The binder covers a long, mostly helical stretch of FliT, a flagellar protein from Paenibacillus. Hydrophobic side chains mingle with charged ones across this surface, and the 83-residue minibinder lies along it mainly through its first helix.

Target sequence: MTIQQILIKLTLLTDQMVDRLSEVTYEELESFTGERELLVQQLLVLQEKPTADEKEQIVSILSYDSLIKSRMEFFKNEASNFLEKQGAIKAQQVAYQTAYIPDSLFIDDRK

Starting binder: PPNLPPPQRKKLREKTKTILIRIMKAMIEFIKVALVLIILVIGPSKGAGPQSEEEKAETERLVKEAIAQAKREIAEIEATPVN

This is the structural model for those sequences.
């Protein structure tokens, strides 16, 4: 494969992920990173210098990286928050537990 | 759900810990691949000057630091027992 052919596939892969980014699972993001890695390894094997136009295409692909990474961070934070809440719930059980603990002690948005 | 019996809650936490580690490993690989692409843009090109090599070295340093930090976080997570 040529650099251009690999970059077309990378662009398509990136566009498809970005178009569905709010709907994807963490498994789909995992699969995406593996597919991208395989394509970029093919670029490395060529050991060829990209043209200016090919560099522009790589820059276009990279322009979405912060958005994709932010979605991966969303799943990371969701998992890590779950684990922290389990610890926080246990700490509250040790400190005090009753059906009528004053809401002012517990919830800021009490009505 | 938080109302599972204690053994099943531990099982859910262990599964969630595994998922967290998988996500973080995927993020590391994503960043490594991004570095390769960045190097192709700024590295070996026609008329590469001293600035091109300086930019490459700085980018590599930043990415290596990010990867090292993420690996330390993974190691801390793996070393933390699930209760």
């Amino acid at each position: 494969m040529t650099i251009q052919q690999i970059l077309i596939k990378l662009t398509l892969l990136t566009d498809q992920m970005v178009d569905r980014l709010s709907e994807v699972t963490y498994e789909e993001l995992e699969s995406f990173t593996g597919e991208r890695e395989l394509l970029v390894q093919q670029l490395l094997v060529l050991q060829e210098k990209p043209t200016a136009d090919e560099k522009e295409q790589i820059v276009s692909i990279l322009s979405y990286d912060s958005l994709i990474k932010s979605r991966m961070e969303f799943f990371k934070n969701e998992a890590s928050n779950f684990l922290e809440k389990q610890g926080a719930i246990k700490a509250q059980q040790v400190a005090y537990q009753t059906a009528y603990i004053p809401d002012s002690l517990f919830i800021d948005d009490r009505k | 759900p938080p109302n599972l019996p204690p053994p099943q809650r531990k099982k859910l936490r262990e599964k969630t810990k595994t998922i967290l580690i998988r996500i973080m490993k995927a993020m590391i690989e994503f960043i490594k691949v991004a570095l390769v692409l960045i190097i192709l843009v700024i590295g070996p090109s026609k008329g590469a000057g001293p600035q091109s090599e300086e930019e490459k070295a700085e980018t590599e340093r930043l990415v290596k630091e990010a990867i090292a930090q993420a690996k330390r976080e993974i190691a801390e997570i793996e070393a933390t027992p699930v209760n």

All structures and binding changes here are computed predictions, not observations. Mutations are always in the binder, and each variant is built on and compared with the current lead, initially the starting design.

What do I23->M, V33->P and I38->V do together? I23 rests on target Y26, F75 and K76, V33 on target R36, E37 and V40, and I38 on target L62. Computed binding holds steady. The methionine also reaches target M72, while the proline loses target R36, possibly an even trade.

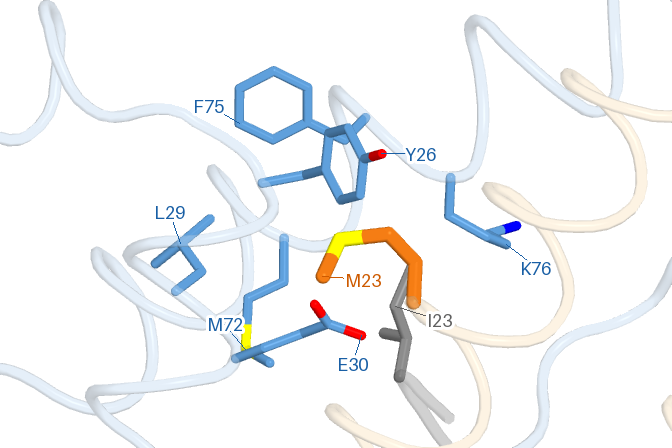
I23->M near target Y26, M72, F75 and K76, with the old side chain gray, the new one orange and the target blue. These views use one predicted model apiece and draw its polar contacts as dashes; the text goes by what most predictions agree on, which may be fewer bonds.

How about T16->I, A34->T and S45->A? T16 sits against target A79, F82 and L83, A34 grazes target R36, L62 and D65, and S45 hydrogen-bonds to target K55. Predicted binding is about the same. The new threonine hydrogen-bonds to target R36 and D65, perhaps offsetting the bond lost with the serine.

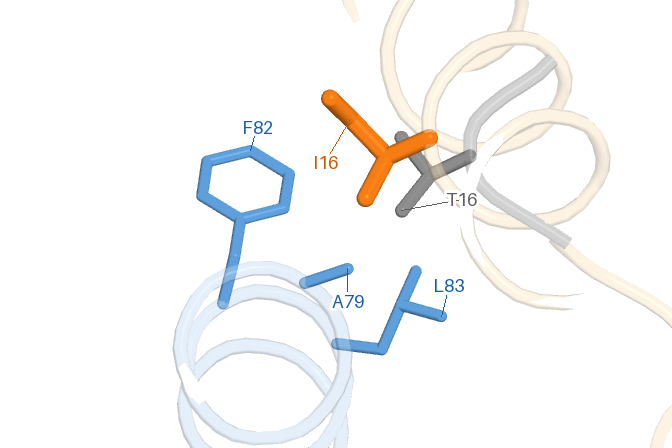
T16->I beside target A79, F82 and L83.

What happens with T16->S, M24->Y and L40->V? T16 has its hydrophobic patch, M24 touches target K76, and L40 meets target L43, P50 and I58. The model sees no real difference. The tyrosine keeps its predecessor's contact, but the serine loses target A79 and the valine keeps only target P50, suggesting some slack at both sites.

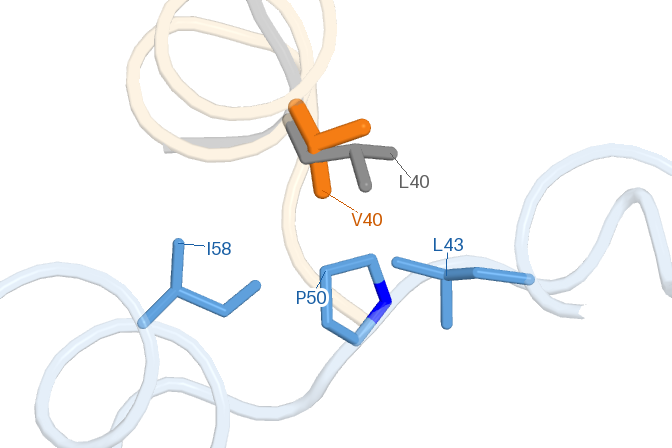
L40->V with target L43, P50 and I58.

Does pairing T16->I with E29->K matter? T16 lies on target A79, F82 and L83, while E29 sits near a like charge, target E37. The modelled interaction is essentially unchanged. The lysine forms a salt bridge with that glutamate and touches target T33, but this sensible pairing brings no clear gain here.

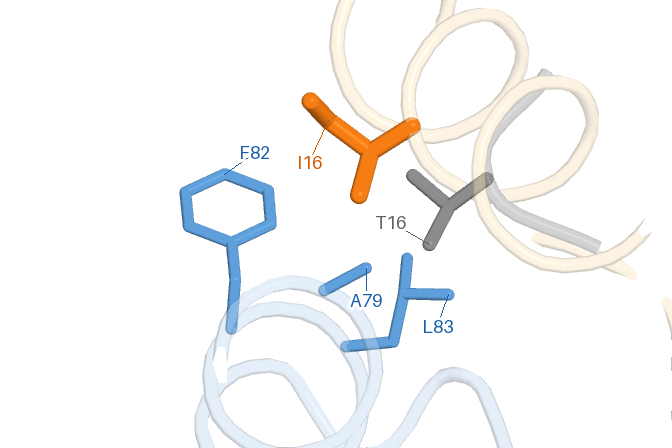
T16->I against target A79, F82 and L83.

What comes of R22->Q and V33->M? R22 leans on target Y26 and forms a salt bridge with target E30, and V33 meets target R36, E37 and V40. Computed binding stays level. The glutamine hardly reaches either partner and the methionine loses target R36, so the salt bridge looks dispensable.

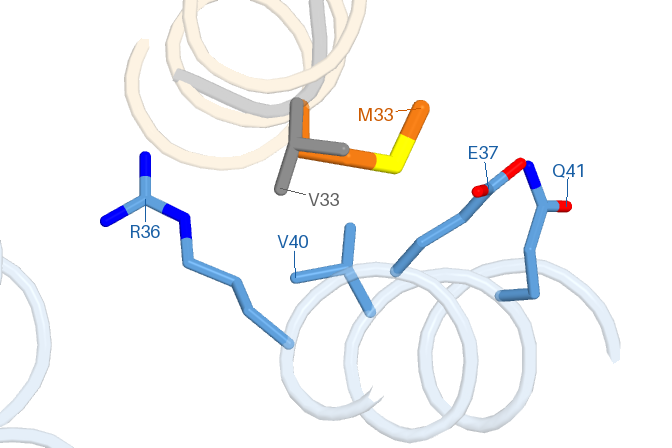
V33->M near target R36, E37 and V40.

And V33->E with N83->K? V33 lies against oppositely charged target R36 and E37, whereas N83 has no lasting target contact. The variant is about as likely to bind, by the model. The glutamate bridges to target R36 and hydrogen-bonds to the backbone of target E37, whose like charge may cancel the benefit. The lysine stays off the interface.

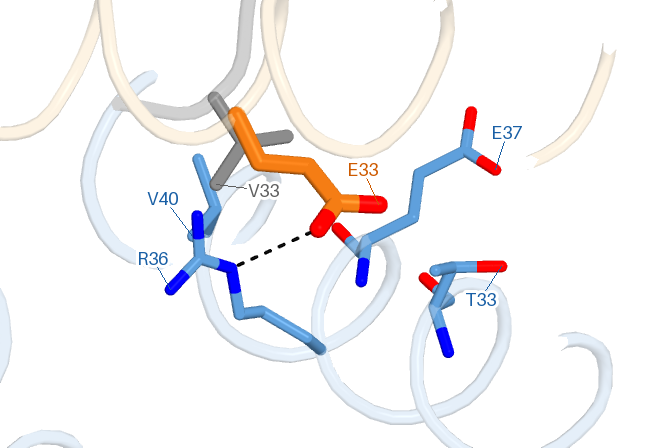
V33->E among target R36, E37 and V40.

How do R13->K, T16->L and L40->F fare? R13 touches target L83 and Q86, T16 the patch around target F82, and L40 target L43, P50 and I58. Predicted binding barely moves. The lysine and phenylalanine inherit the same partners and the leucine loses target A79, so extra bulk seems to find little new to grip.

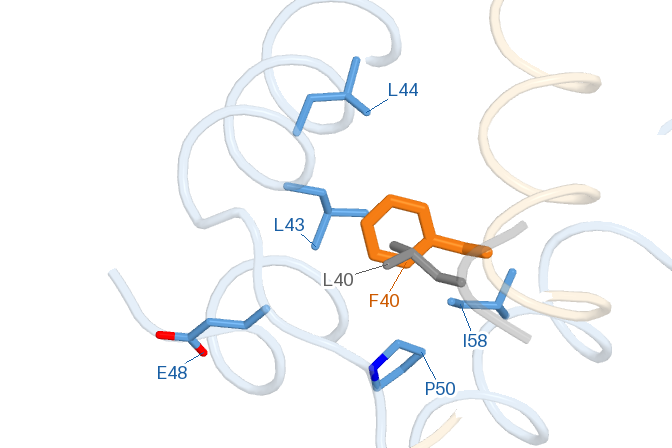
L40->F beside target L43, P50 and I58.

What if two arginines change, through R13->D and R22->Y? R13 lies along target L83 and Q86, and R22 along target Y26 and E30. The swap is computed to be neutral. The short aspartate only brushes the target, while the tyrosine replaces the salt bridge to target E30 with a hydrogen bond. Neither positive charge appears essential.

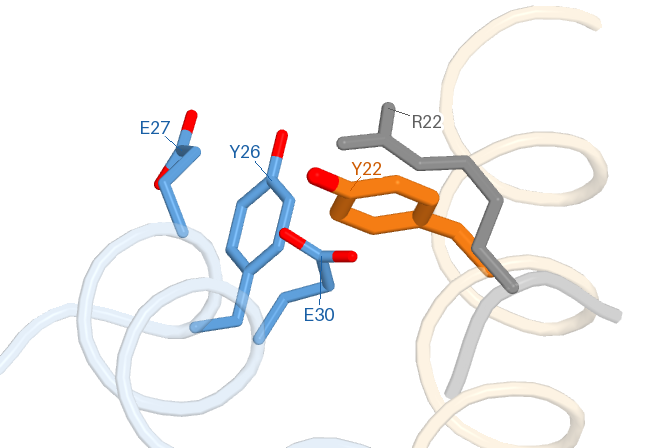
R22->Y with target Y26, E27 and E30.

Where do T16->I, E29->P and V36->T lead? T16 contacts target A79, F82 and L83, E29 is near target E37, and V36 rests on target V40 and L44. Computed binding is much as before. The proline removes the charge repulsion but scarcely touches the target, and the other two keep their partners. Binder M27 and L40 shed some packing, which may offset any benefit.

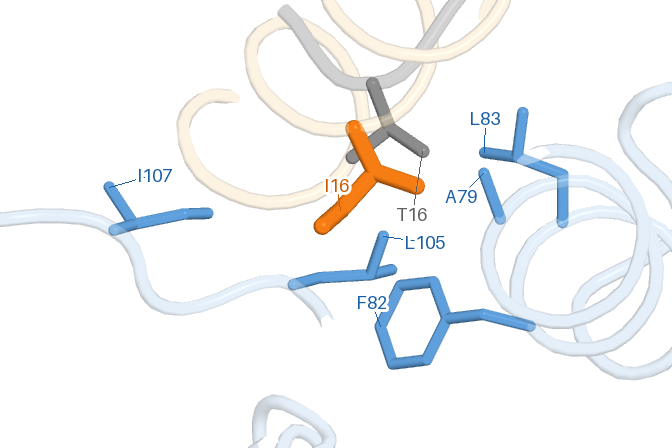
T16->I near target A79, F82 and L83.

What is the effect of R22->Y and F30->L? R22 pairs with target E30, and F30 nestles among target F32, T33, R36, D65, I68 and M72. Predicted binding remains comparable. The tyrosine adds target E27. The leucine keeps target T33 and M72, reaches target K69 and makes a backbone hydrogen bond to target R36, perhaps compensating for the missing ring.

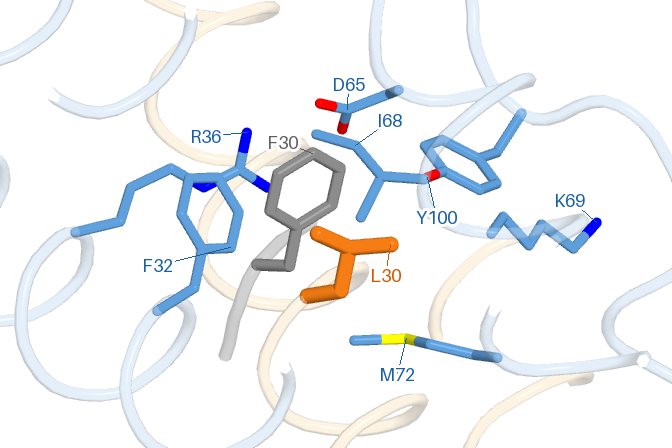
F30->L amid target F32, R36, D65, I68, K69 and M72.

Do R13->K, T16->I and V41->I shift anything? R13 and T16 share target L83, while V41 touches target I58 and V59 and hydrogen-bonds through its backbone to target K55. The modelled interaction holds its level. The lysine keeps only target Q86, and both isoleucines repeat the old contacts, as expected when a branched shape is retained.

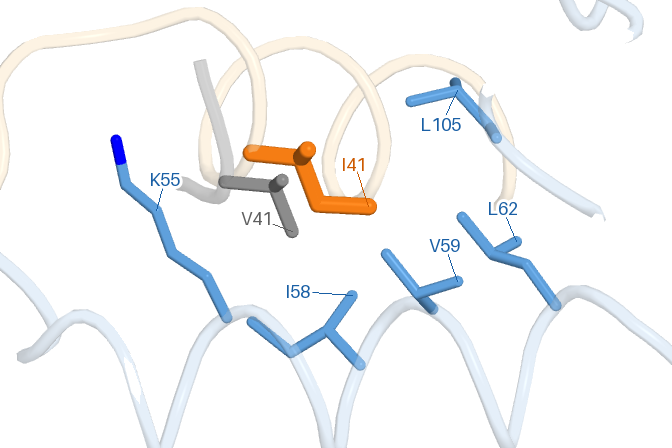
V41->I by target K55, I58 and V59.

What about R13->M and R22->V? The arginines cover target L83 and Q86, and target Y26 and E30, respectively. Computed binding shows no clear change. The methionine adds target F82, and the valine keeps its neighbors without a salt bridge, again suggesting tolerant positions.

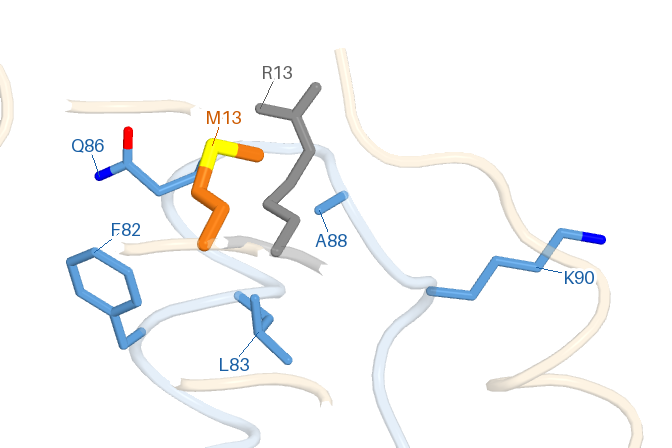
R13->M near target F82, L83 and Q86.

How does the trio T16->I, E29->K and V36->P behave? T16 sits on target A79, F82 and L83, E29 near target E37, and V36 on target V40 and L44. Predicted binding is stronger, and this variant becomes the current lead. The lysine bridges to target E37, and the other two keep their partners. The first two mutations were neutral as a pair, so the proline makes the difference in this background. Its contacts do not explain why, though proline's constrained backbone might adjust the helix.

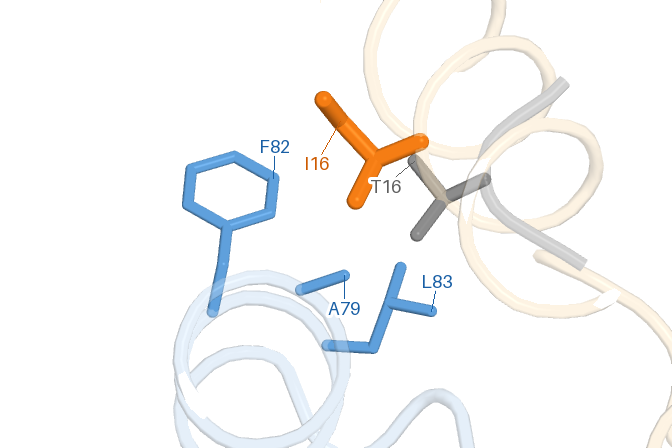
T16->I facing target A79, F82 and L83.

What follows from L12->R, I16->T and L37->G? L12 touches target F82, I16 the surrounding patch, and L37 target L10, V40, I58 and L62. The model predicts similar binding, so the lead stays. The arginine and threonine keep their partners, but the glycine gives up nearly all packing. New contacts from binder I31 and I38 to target Y96, Y100 and P102 may compensate.

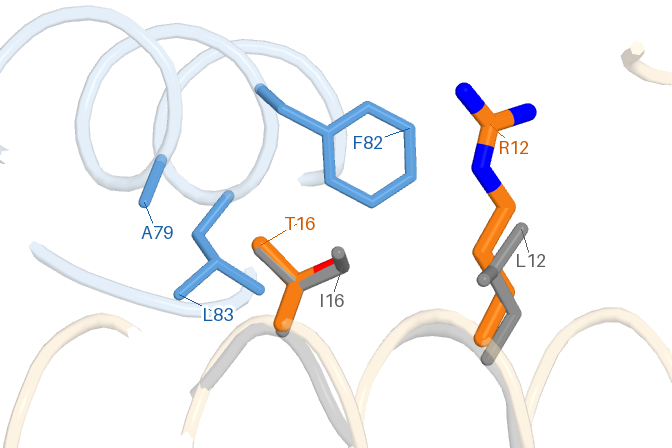
I16->T and L12->R beside target A79, F82 and L83.

What do A34->S and I38->M bring? A34 barely reaches target R36, L62 and D65, and I38 rests on target L62. Computed binding goes up, and both mutations carry forward. The methionine keeps the same partner, while the serine hydrogen-bonds to target R36 and D65. A hydroxyl plausibly suits this charged pair, although threonine made those bonds earlier without a net gain, and neither mutation is isolated here.

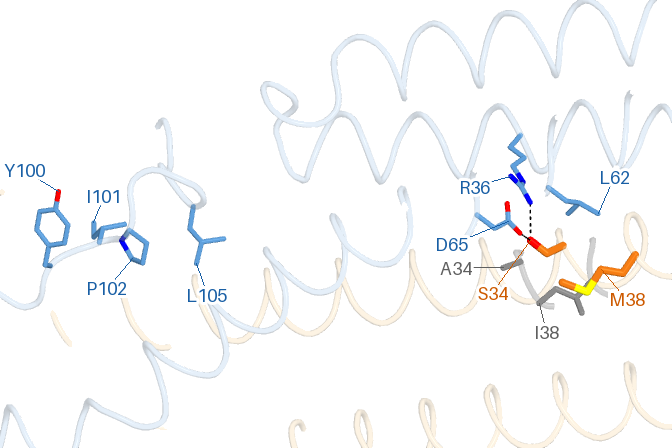
A34->S and I38->M with target R36, L62 and D65.

How does the lead respond to K11->A, I16->V and K17->V? K11 has no stable target contact, I16 touches target A79, F82, L83 and L105, and K17 skims target L83. The modelled interaction gets weaker, and the variant is dropped. Binder V17 now packs against target L83, but binder V16 loses target L105, and binder F30 loses target R36 and K69. Thinner packing may contribute, though no single mutation can be blamed.

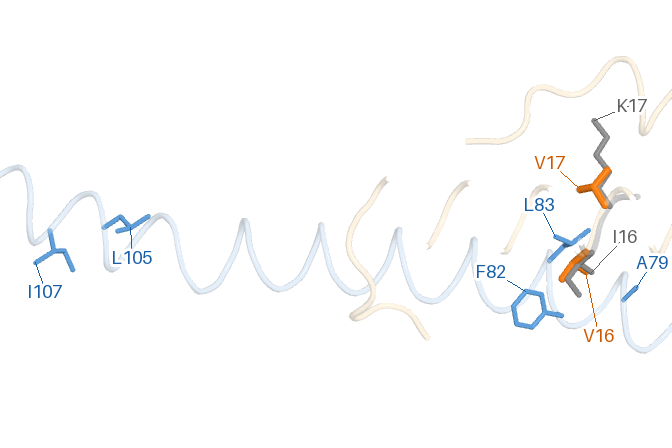
I16->V and K17->V near target A79, F82, L83 and L105.

What happens when M38->I joins I77->V? M38 touches target L62, while I77, in the binder's second helix, makes no steady target contact. The pair is computed to be unfavorable, so the lead is unchanged. The isoleucine still meets target L62, the valine stays off the interface, and binder K46 gains contacts with target P50 and T51. These contacts do not explain the decline.

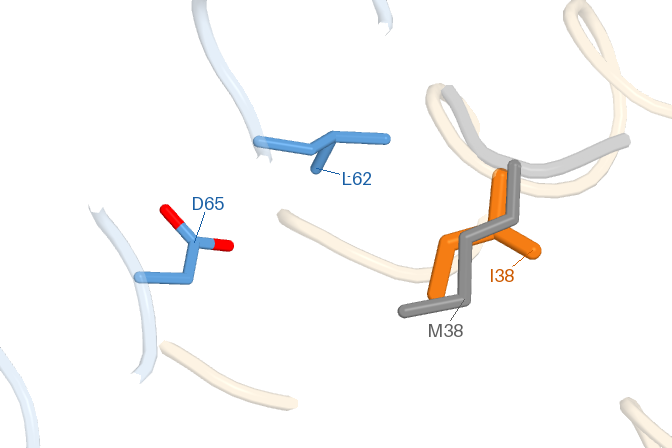
M38->I beside target L62 and D65.

And when M38->I joins M24->K? M38 lies on target L62 and M24 on target K76. Computed binding goes up, making this variant the current lead. The isoleucine keeps target L62, and the lysine hardly touches target K76. Elsewhere, binder L20 regains target S80, and binder K46 engages target K49 and P50. Since M38->I appears in both a loss and a gain, its companion mutations probably matter, but the mechanism is unclear.

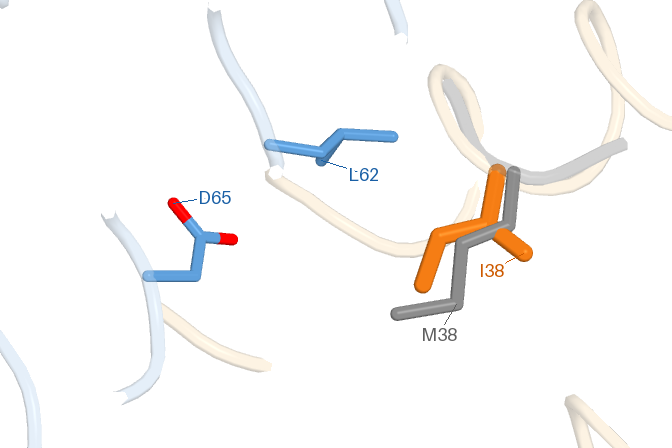
M38->I next to target L62 and D65.

That variant is the best overall, with a confidently modelled interface and far stronger predicted binding than the start. It carries T16->I, M24->K, E29->K, A34->S and V36->P, with isoleucine restored at binder position 38.

Final binder: PPNLPPPQRKKLREKIKTILIRIKKAMIKFIKVSLPLIILVIGPSKGAGPQSEEEKAETERLVKEAIAQAKREIAEIEATPVN

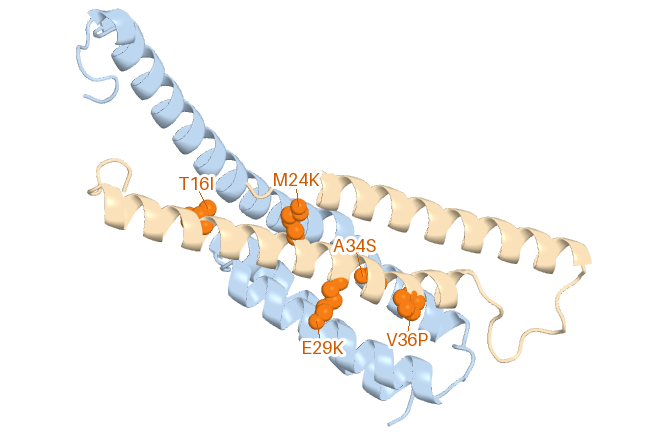
The final complex, with the target pale blue, the binder pale orange and side chains that differ from the start as orange spheres.

For this target, the predictions favor a long helix with a largely hydrophobic face. Binder I16 and L20 cover the region around target A79, binder I23 and M27 lie along target M72 to K76, and binder F30 sits among target F32, I68 and M72. Binder L37, L40 and V41 gather around target I58. Several of these sites tolerate smaller residues, so the packing seems to be shared.

The favored combination adds a lysine at binder 29 opposite target E37, a small hydroxyl at binder 34 for target R36 and D65, and a lysine at binder 24 on the fringe. Proline at binder 36 has the clearest individual support, in the presence of binder I16 and K29. Binder positions 13, 22 and 33 accept varied chemistry without predicted gain.

The combinations to avoid, by the model, are K11->A with I16->V and K17->V, and I77->V with M38->I. Both alter a residue outside the interface, so such positions should not be assumed free to change.